The target is a DUF4258 domain-containing protein from Cyanophyceae.

Target sequence: MRRLGLAKLGFMGILFGINWLSMGQAWGQSIPRIKTGVMYPQVRQELLSRGWILLPNASLLESPRLKPLERYLLNQQGYSELYGCELSGVDLCAFRFQSRKGDVLEISTVHLSVTPDGTILSWTRRRPAK

Starting minibinder sequence: MEEIEENEVTEEELAQLVNKLIEIAKEYSSPEEYEKQKSALEEIYEEFVKNGFNIDAALELFRQRQ

Here is the predicted structure of the unmutated complex.
């Protein structure tokens, strides 16, 4: 019983370990095909499911002068990966993610007042030196 | 050496996005908000065309407008 109980935990751990290791490593290094015009919450979920990690901007989080949209995205939606927004008649925002290898993925979004969660404009991926 | 990969957004894809957002703004925003958002979206499109669809360069121009 005790030895079989450990094997039972080992089975469960092995299954999760195999699936996570195989899928997480492969997905953590890949970028999904992020299409212009898709809503940001959908892309956010896909990136997180592929092992990308939120990359917060400490300077923004500590800012005493958050723009209204930034406050909404950070405090109501919990998008701590927000890098910042610029106002230009519509809001343009950037969100950052990091891979296990340290690549930084920046997602650029456009926000109308009636679609405040944002729509994908484009992305860039930067691999750090070394 | 740092490597940079970026999404290649075609002129057609950008035009489709801009037109879609203009239609949403027209249907759901006040007339004043609609005109403001439409003008901004058209400016975004023109800046991307001018810069050869270099998204980072176009976004930096908007980020520096103060």
């Amino acid at each position: 019983m005790r030895r079989l109980g450990l094997a039972k935990l080992g089975f469960m751990g092995i299954l999760f370990g195999i699936n996570w290791l195989s899928m997480g490593q492969a997905w953590g290094q890949s970028i999904p095909r992020i299409k212009t015009g898709v809503m940001y919450p959908q892309v956010r979920q896909e990136l997180l499911s592929r092992g990308w990690i939120l990359l917060p901007n400490a300077s923004l989080l500590e800012s005493p002068r958050l723009k209204p949209l930034e406050r909404y995205l950070l405090n109501q939606q919990g998008y701590s990966e927000l890098y910042g927004c610029e106002l230009s008649g519509v809001d343009l925002c950037a969100f950052r993610f990091q891979s296990r290898k340290g690549d930084v993925l920046e997602i650029s979004t456009v926000h109308l007042s009636v679609t405040p969660d944002g729509t994908i404009l484009s992305w860039t991926r930067r691999r750090p030196a070394k | 050496m740092e490597e940079i990969e970026e999404n290649e957004v075609t002129e057609e894809e950008l035009a489709q996005l801009v037109n879609k957002l203009i239609e949403i703004a027209k249907e759901y925003s006040s007339p004043e908000e609609y005109e403001k958002q439409k003008s901004a979206l058209e400016e975004i499109y023109e800046e991307f065309v001018k810069n050869g669809f270099n998204i980072d360069a176009a976004l930096e121009l908007f980020r520096q407008r103060q």

All structures and outcomes described here come from prediction rather than measurement.

The first mutant carries E5→N, L14→V and L59→I, and is predicted to be strongly destabilizing for binding relative to the template, the best design so far. Binder E5 lies against target W123 and forms a backbone hydrogen bond and salt bridge with R125, whereas asparagine only grazes them. Neighbouring backbone bonds rearrange, suggesting disturbed pairing between the binder and target strands. V14 makes no lasting contact, and I59 moves from target L92 to L121.

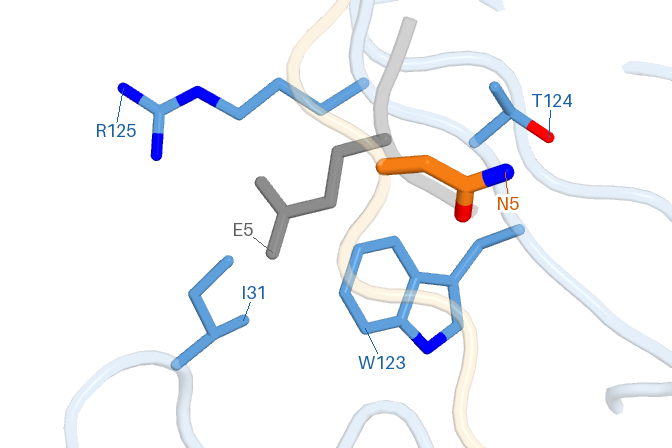
E5→N beside target W123, T124 and R125, with the old side chain gray, the new one orange and target residues blue. In every panel, a dashed line is a polar contact in that particular model; the text counts only contacts that most of the models share.

If we introduce E3→Q, A40→W and L59→I, we see looser predicted binding. Neutral Q3 keeps the backbone bond to target R127 but gives up the salt bridge. On the second helix, W40 adds contacts with target S88 and L92, while I59 leaves L92. The indole's extra reach apparently does not offset the losses.

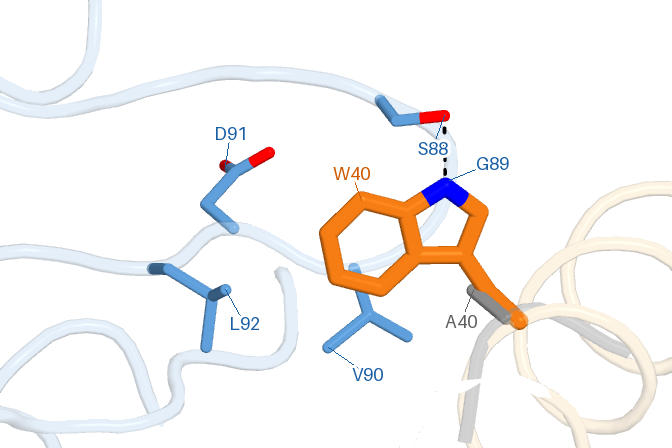
A40→W with target S88, G89, V90 and L92.

With E3→N, E6→Q and Q37→I, computed affinity declines from that of the template. Position 3 again loses its salt bridge to target R127, while Q6 still meets target T124. I37 retains target V90, but loses L112 and the hydrogen bond to the S113 backbone. Either end of the interface could be responsible.

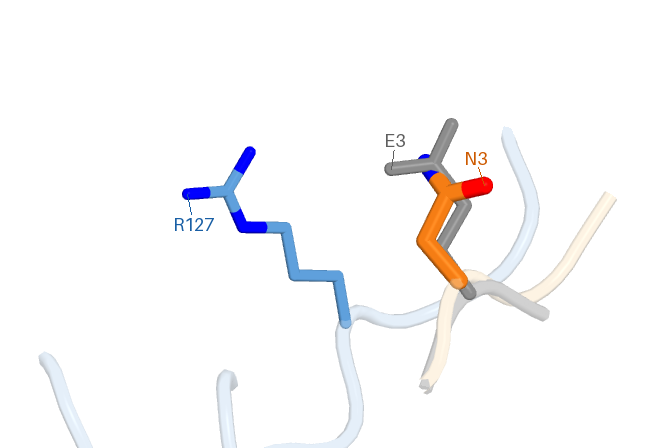
E3→N with target R127.

For the L14→E, K20→S and Y28→T mutant, predicted affinity falls. All three lie on the first helix. Serine is probably too short to replace the hydrogen bond from K20 to the backbone of target G37. T28 still touches target V114 and E14 remains marginal, but binder Q37 loses its hold on target L112 and S113.

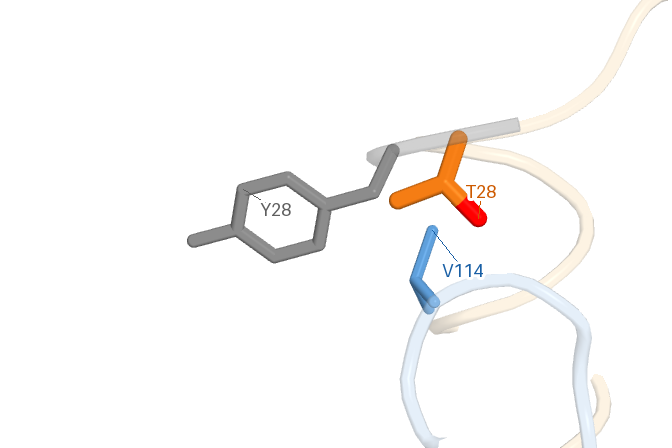
Y28→T with target V114.

Predicted affinity for the E13→K, Y28→I and Q37→R mutant drops sharply. In the template, Y28 and Q37 engage the target's L112–V114 loop, and E13 brushes target T36. The mutant cannot be placed reliably on the target, so no new contacts are available to explain the result.

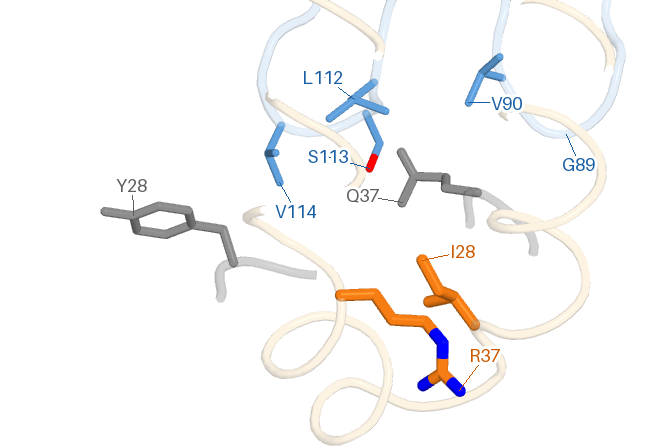
Q37→R and Y28→I laid onto the earlier design's pose, near target V90, L112, S113 and V114.

Modelled affinity after I4→R, K20→E and Q37→M stands far below that of the template. Glutamate cannot donate a hydrogen bond as lysine does, and the link to target G37 disappears. M37 keeps only target L112. R4 still lies against target R126, where like charges may repel.

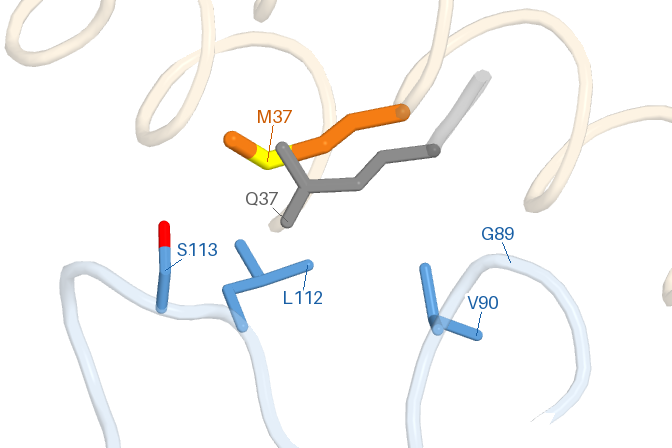
Q37→M with target V90, L112 and S113.

The combination K20→R, Q37→I and Q66→H is predicted to be stabilizing for binding, and becomes the template. R20, another long donor, preserves the bond to target G37. I37 rests against the hydrophobic target L112, and H66 gives the binder's tail a contact with target S88. Binder D56 also gains a hydrogen bond to target S122. Since Q37→I also appears in a weaker-scoring mutant, its value may depend on the accompanying mutations.

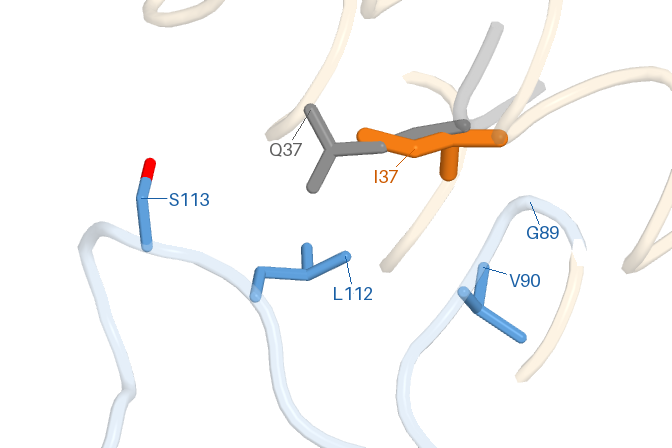
Q37→I with target V90, L112 and S113.

Introducing R20→Q, I37→Y and A40→L gives looser predicted binding. Q20 maintains the bond to target G37, Y37 adds hydrogen bonds to target S113, and L40 covers target G89 and V90 as alanine does. However, binder I24 and I44 lose target L112 and L92, respectively. The bulkier pair on the second helix may prevent the helices from seating closely.

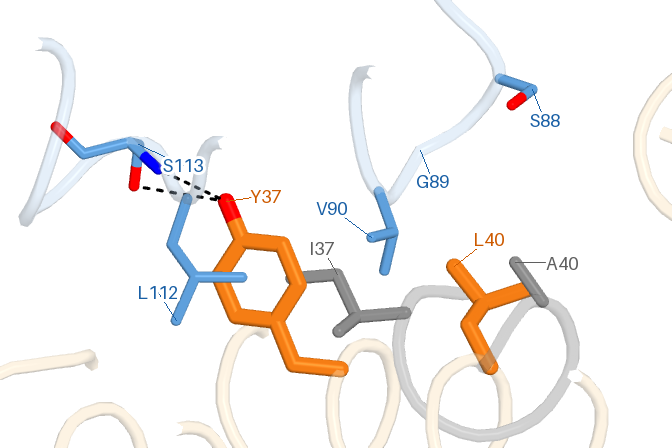
I37→Y and A40→L with target G89, V90, L112 and S113.

The mutations E2→L, L17→M and K36→F bring a large decline in computed affinity. Leucine cannot reproduce the salt bridge from E2 to target R126. M17 reaches beyond target T36 and G37 to T119 and L121, and F36 settles against target G89. Yet binder I24 and I44 again lose their contacts, so added hydrophobic surface may simply displace existing packing.

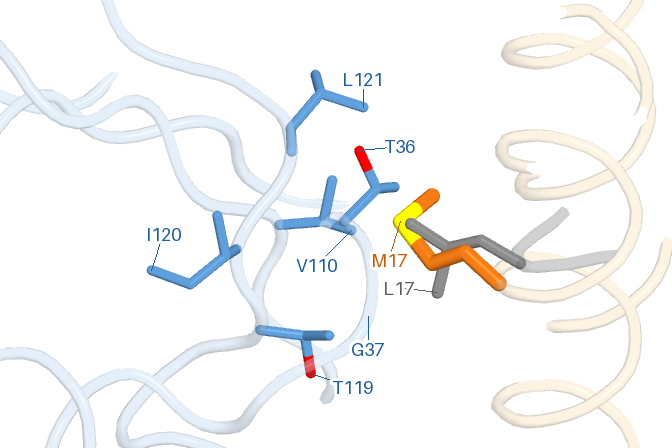
L17→M with target T36, G37, T119 and L121.

For the I4→L, K50→Q and D56→H mutant, predicted affinity improves, and these mutations are carried forward. L4 meets target R126 as isoleucine does, and position 50 makes no sustained contact in either form. H56 trades the hydrogen bond to target S122 for a glancing approach to S122–T124. The contacts do not explain the gain, although removing an aspartate that lies near target E106 in the starting design might ease repulsion.

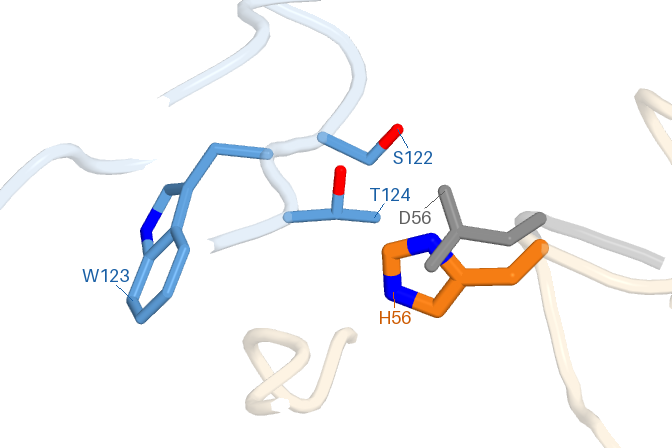
D56→H with target S122, W123 and T124.

Predicted affinity with E2→N, E3→G and N7→P goes down steeply. The salt bridges to target R126 and R127 both vanish, although G3 keeps its backbone bond. Proline, which lacks a backbone NH, still touches target W123 but loses the hydrogen bonds that N7 makes to it. The paired strand is thus probably loosened at both ends.

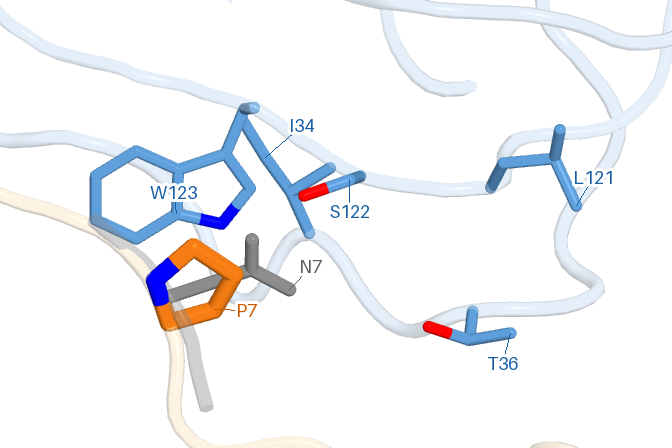
N7→P with target S122 and W123.

After L4→Y, N7→W and I55→H, modelled affinity stands well below the template's. Y4 and W7 only skim the target strand, the bonds from position 7 to target W123 are gone, and binder E2 loses target R126. These large rings may fit poorly along the strand. On the third helix, H55 keeps target S122 and adds a hydrogen bond to S108, apparently without compensating.

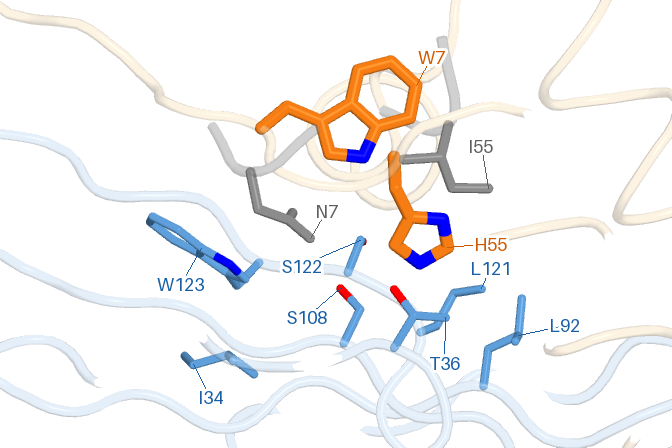
N7→W and I55→H with target S108, S122 and W123.

Together, E3→D, L17→F and I55→A are predicted to be strongly destabilizing for binding. D3 keeps its negative charge but forms no salt bridge with target R127, suggesting that glutamate's length matters. A55 largely withdraws from target S122. F17 spreads onto target V110, T119 and L121, so broader contact here again accompanies a poorer prediction.

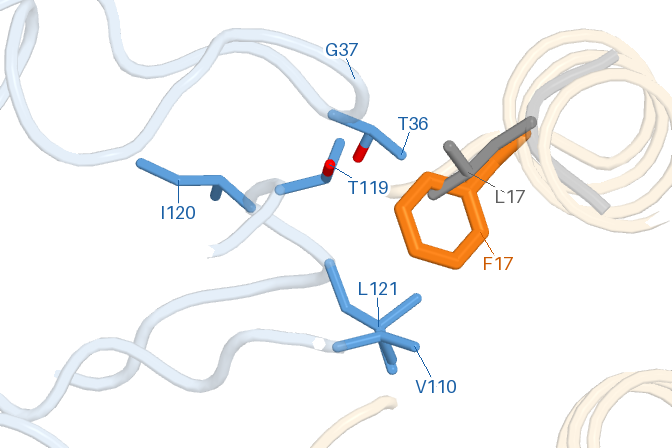
L17→F with target T36, G37, V110, T119 and L121.

If we introduce E5→K, E6→V and I44→W, predicted binding becomes much looser. K5 and V6 retain their predecessors' contacts with target W123–R125, although lysine brings positive charge near R125. W44 exchanges target L92 for V90, V110 and L121. The binder shifts, perhaps to accommodate the indole, and its N7 loses target S122 and a hydrogen bond to W123.

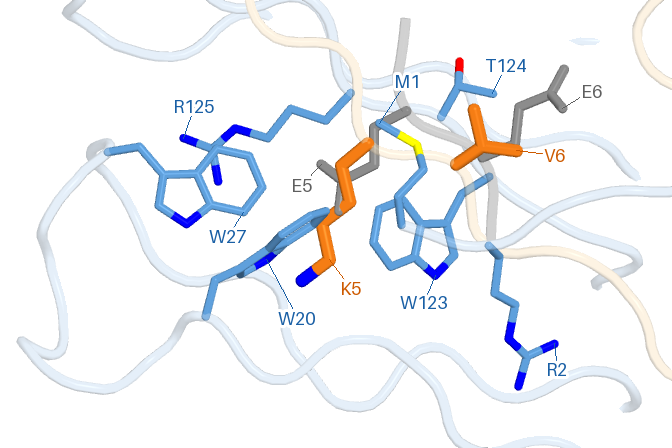
E5→K and E6→V with target W123, T124 and R125, the old binder laid onto the new pose.

Computed affinity declines from the template with I37→E, F62→A and R63→N. E37 keeps target L112, adds V90 and hydrogen-bonds to S113. On the third helix, however, A62 abandons target S88 and L92, and N63 retains target E86 but loses the hydrogen bond to S108. Shortening these two side chains plausibly outweighs the additions at position 37.

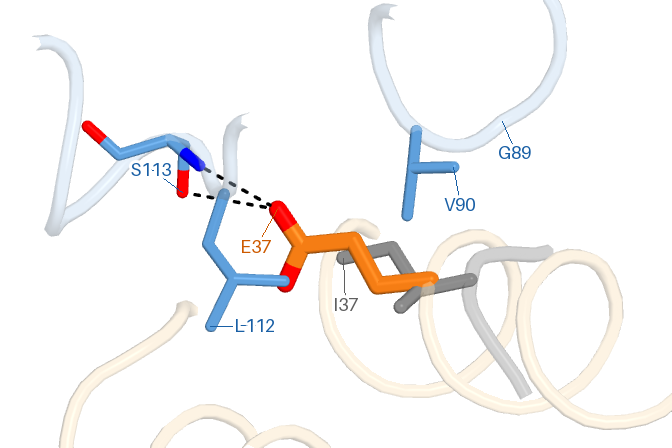
I37→E with target V90, L112 and S113.

For the N7→S, Y28→R and L41→F mutant, predicted affinity falls markedly. S7 preserves the hydrogen bonds to target W123 but loses S122. R28 still meets target V114, and F41 extends from target V90 to V110. Binder L17 and I55 lose target G37 and S122, respectively, but these modest changes do not clearly account for so large a drop.

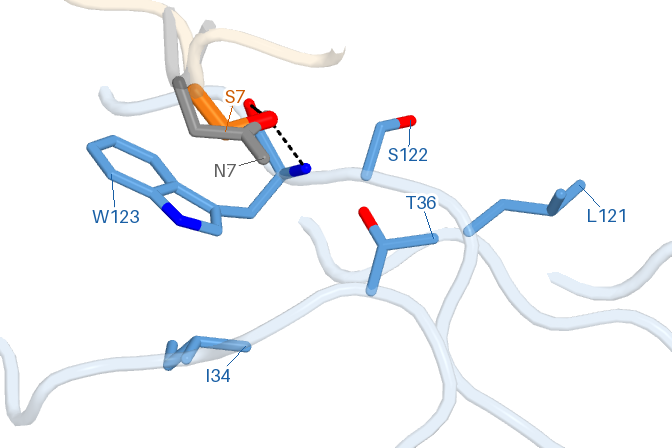
N7→S with target S122 and W123.

The best design overall carries I4→L, K20→R, Q37→I, K50→Q, D56→H and Q66→H. It has a confidently modelled interface and is predicted to bind far better than the starting design.

Final sequence: MEELEENEVTEEELAQLVNRLIEIAKEYSSPEEYEKIKSALEEIYEEFVQNGFNIHAALELFRQRH

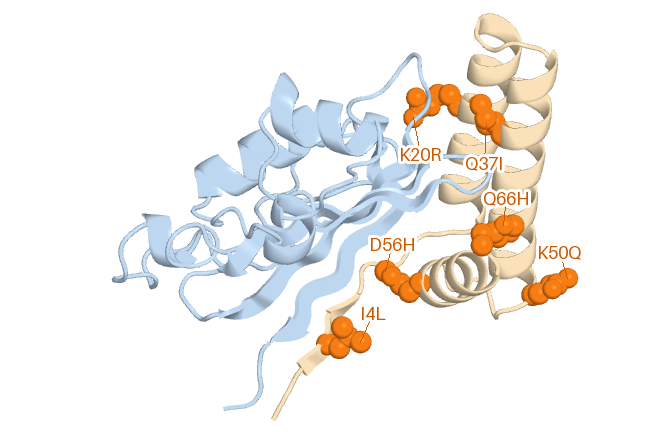
The final complex, with the target pale blue, the binder pale orange and side chains that differ from the start as orange spheres.

Because every mutant combines several mutations, the preferences of individual positions remain inferences. The predictions favor a binder strand paired with target W123–R127, with glutamates at positions 2 and 3 for target R126 and R127, an aliphatic residue at 4, and E5 and N7 retained. They also favor a long, basic hydrogen-bond donor at binder position 20 for the backbone of target G37.

Along the helices, the favored surface is mostly hydrophobic and moderate in size. Binder L17 meets target T36 and G37, while binder L21, I24, I37, L41, I44 and L59 cover target V90, L92, V110, L112 and L121, with a small A40 against target G89. At the margins, binder Y28 meets target V114, I55 meets target S122, F62 and H66 meet target S88, and R63 reaches target E86 and S108. The predictions argue against removing or shortening the N-terminal glutamates, replacing N7, truncating F62 and R63, or enlarging positions 17, 40, 41 and 44 merely to touch more of the target.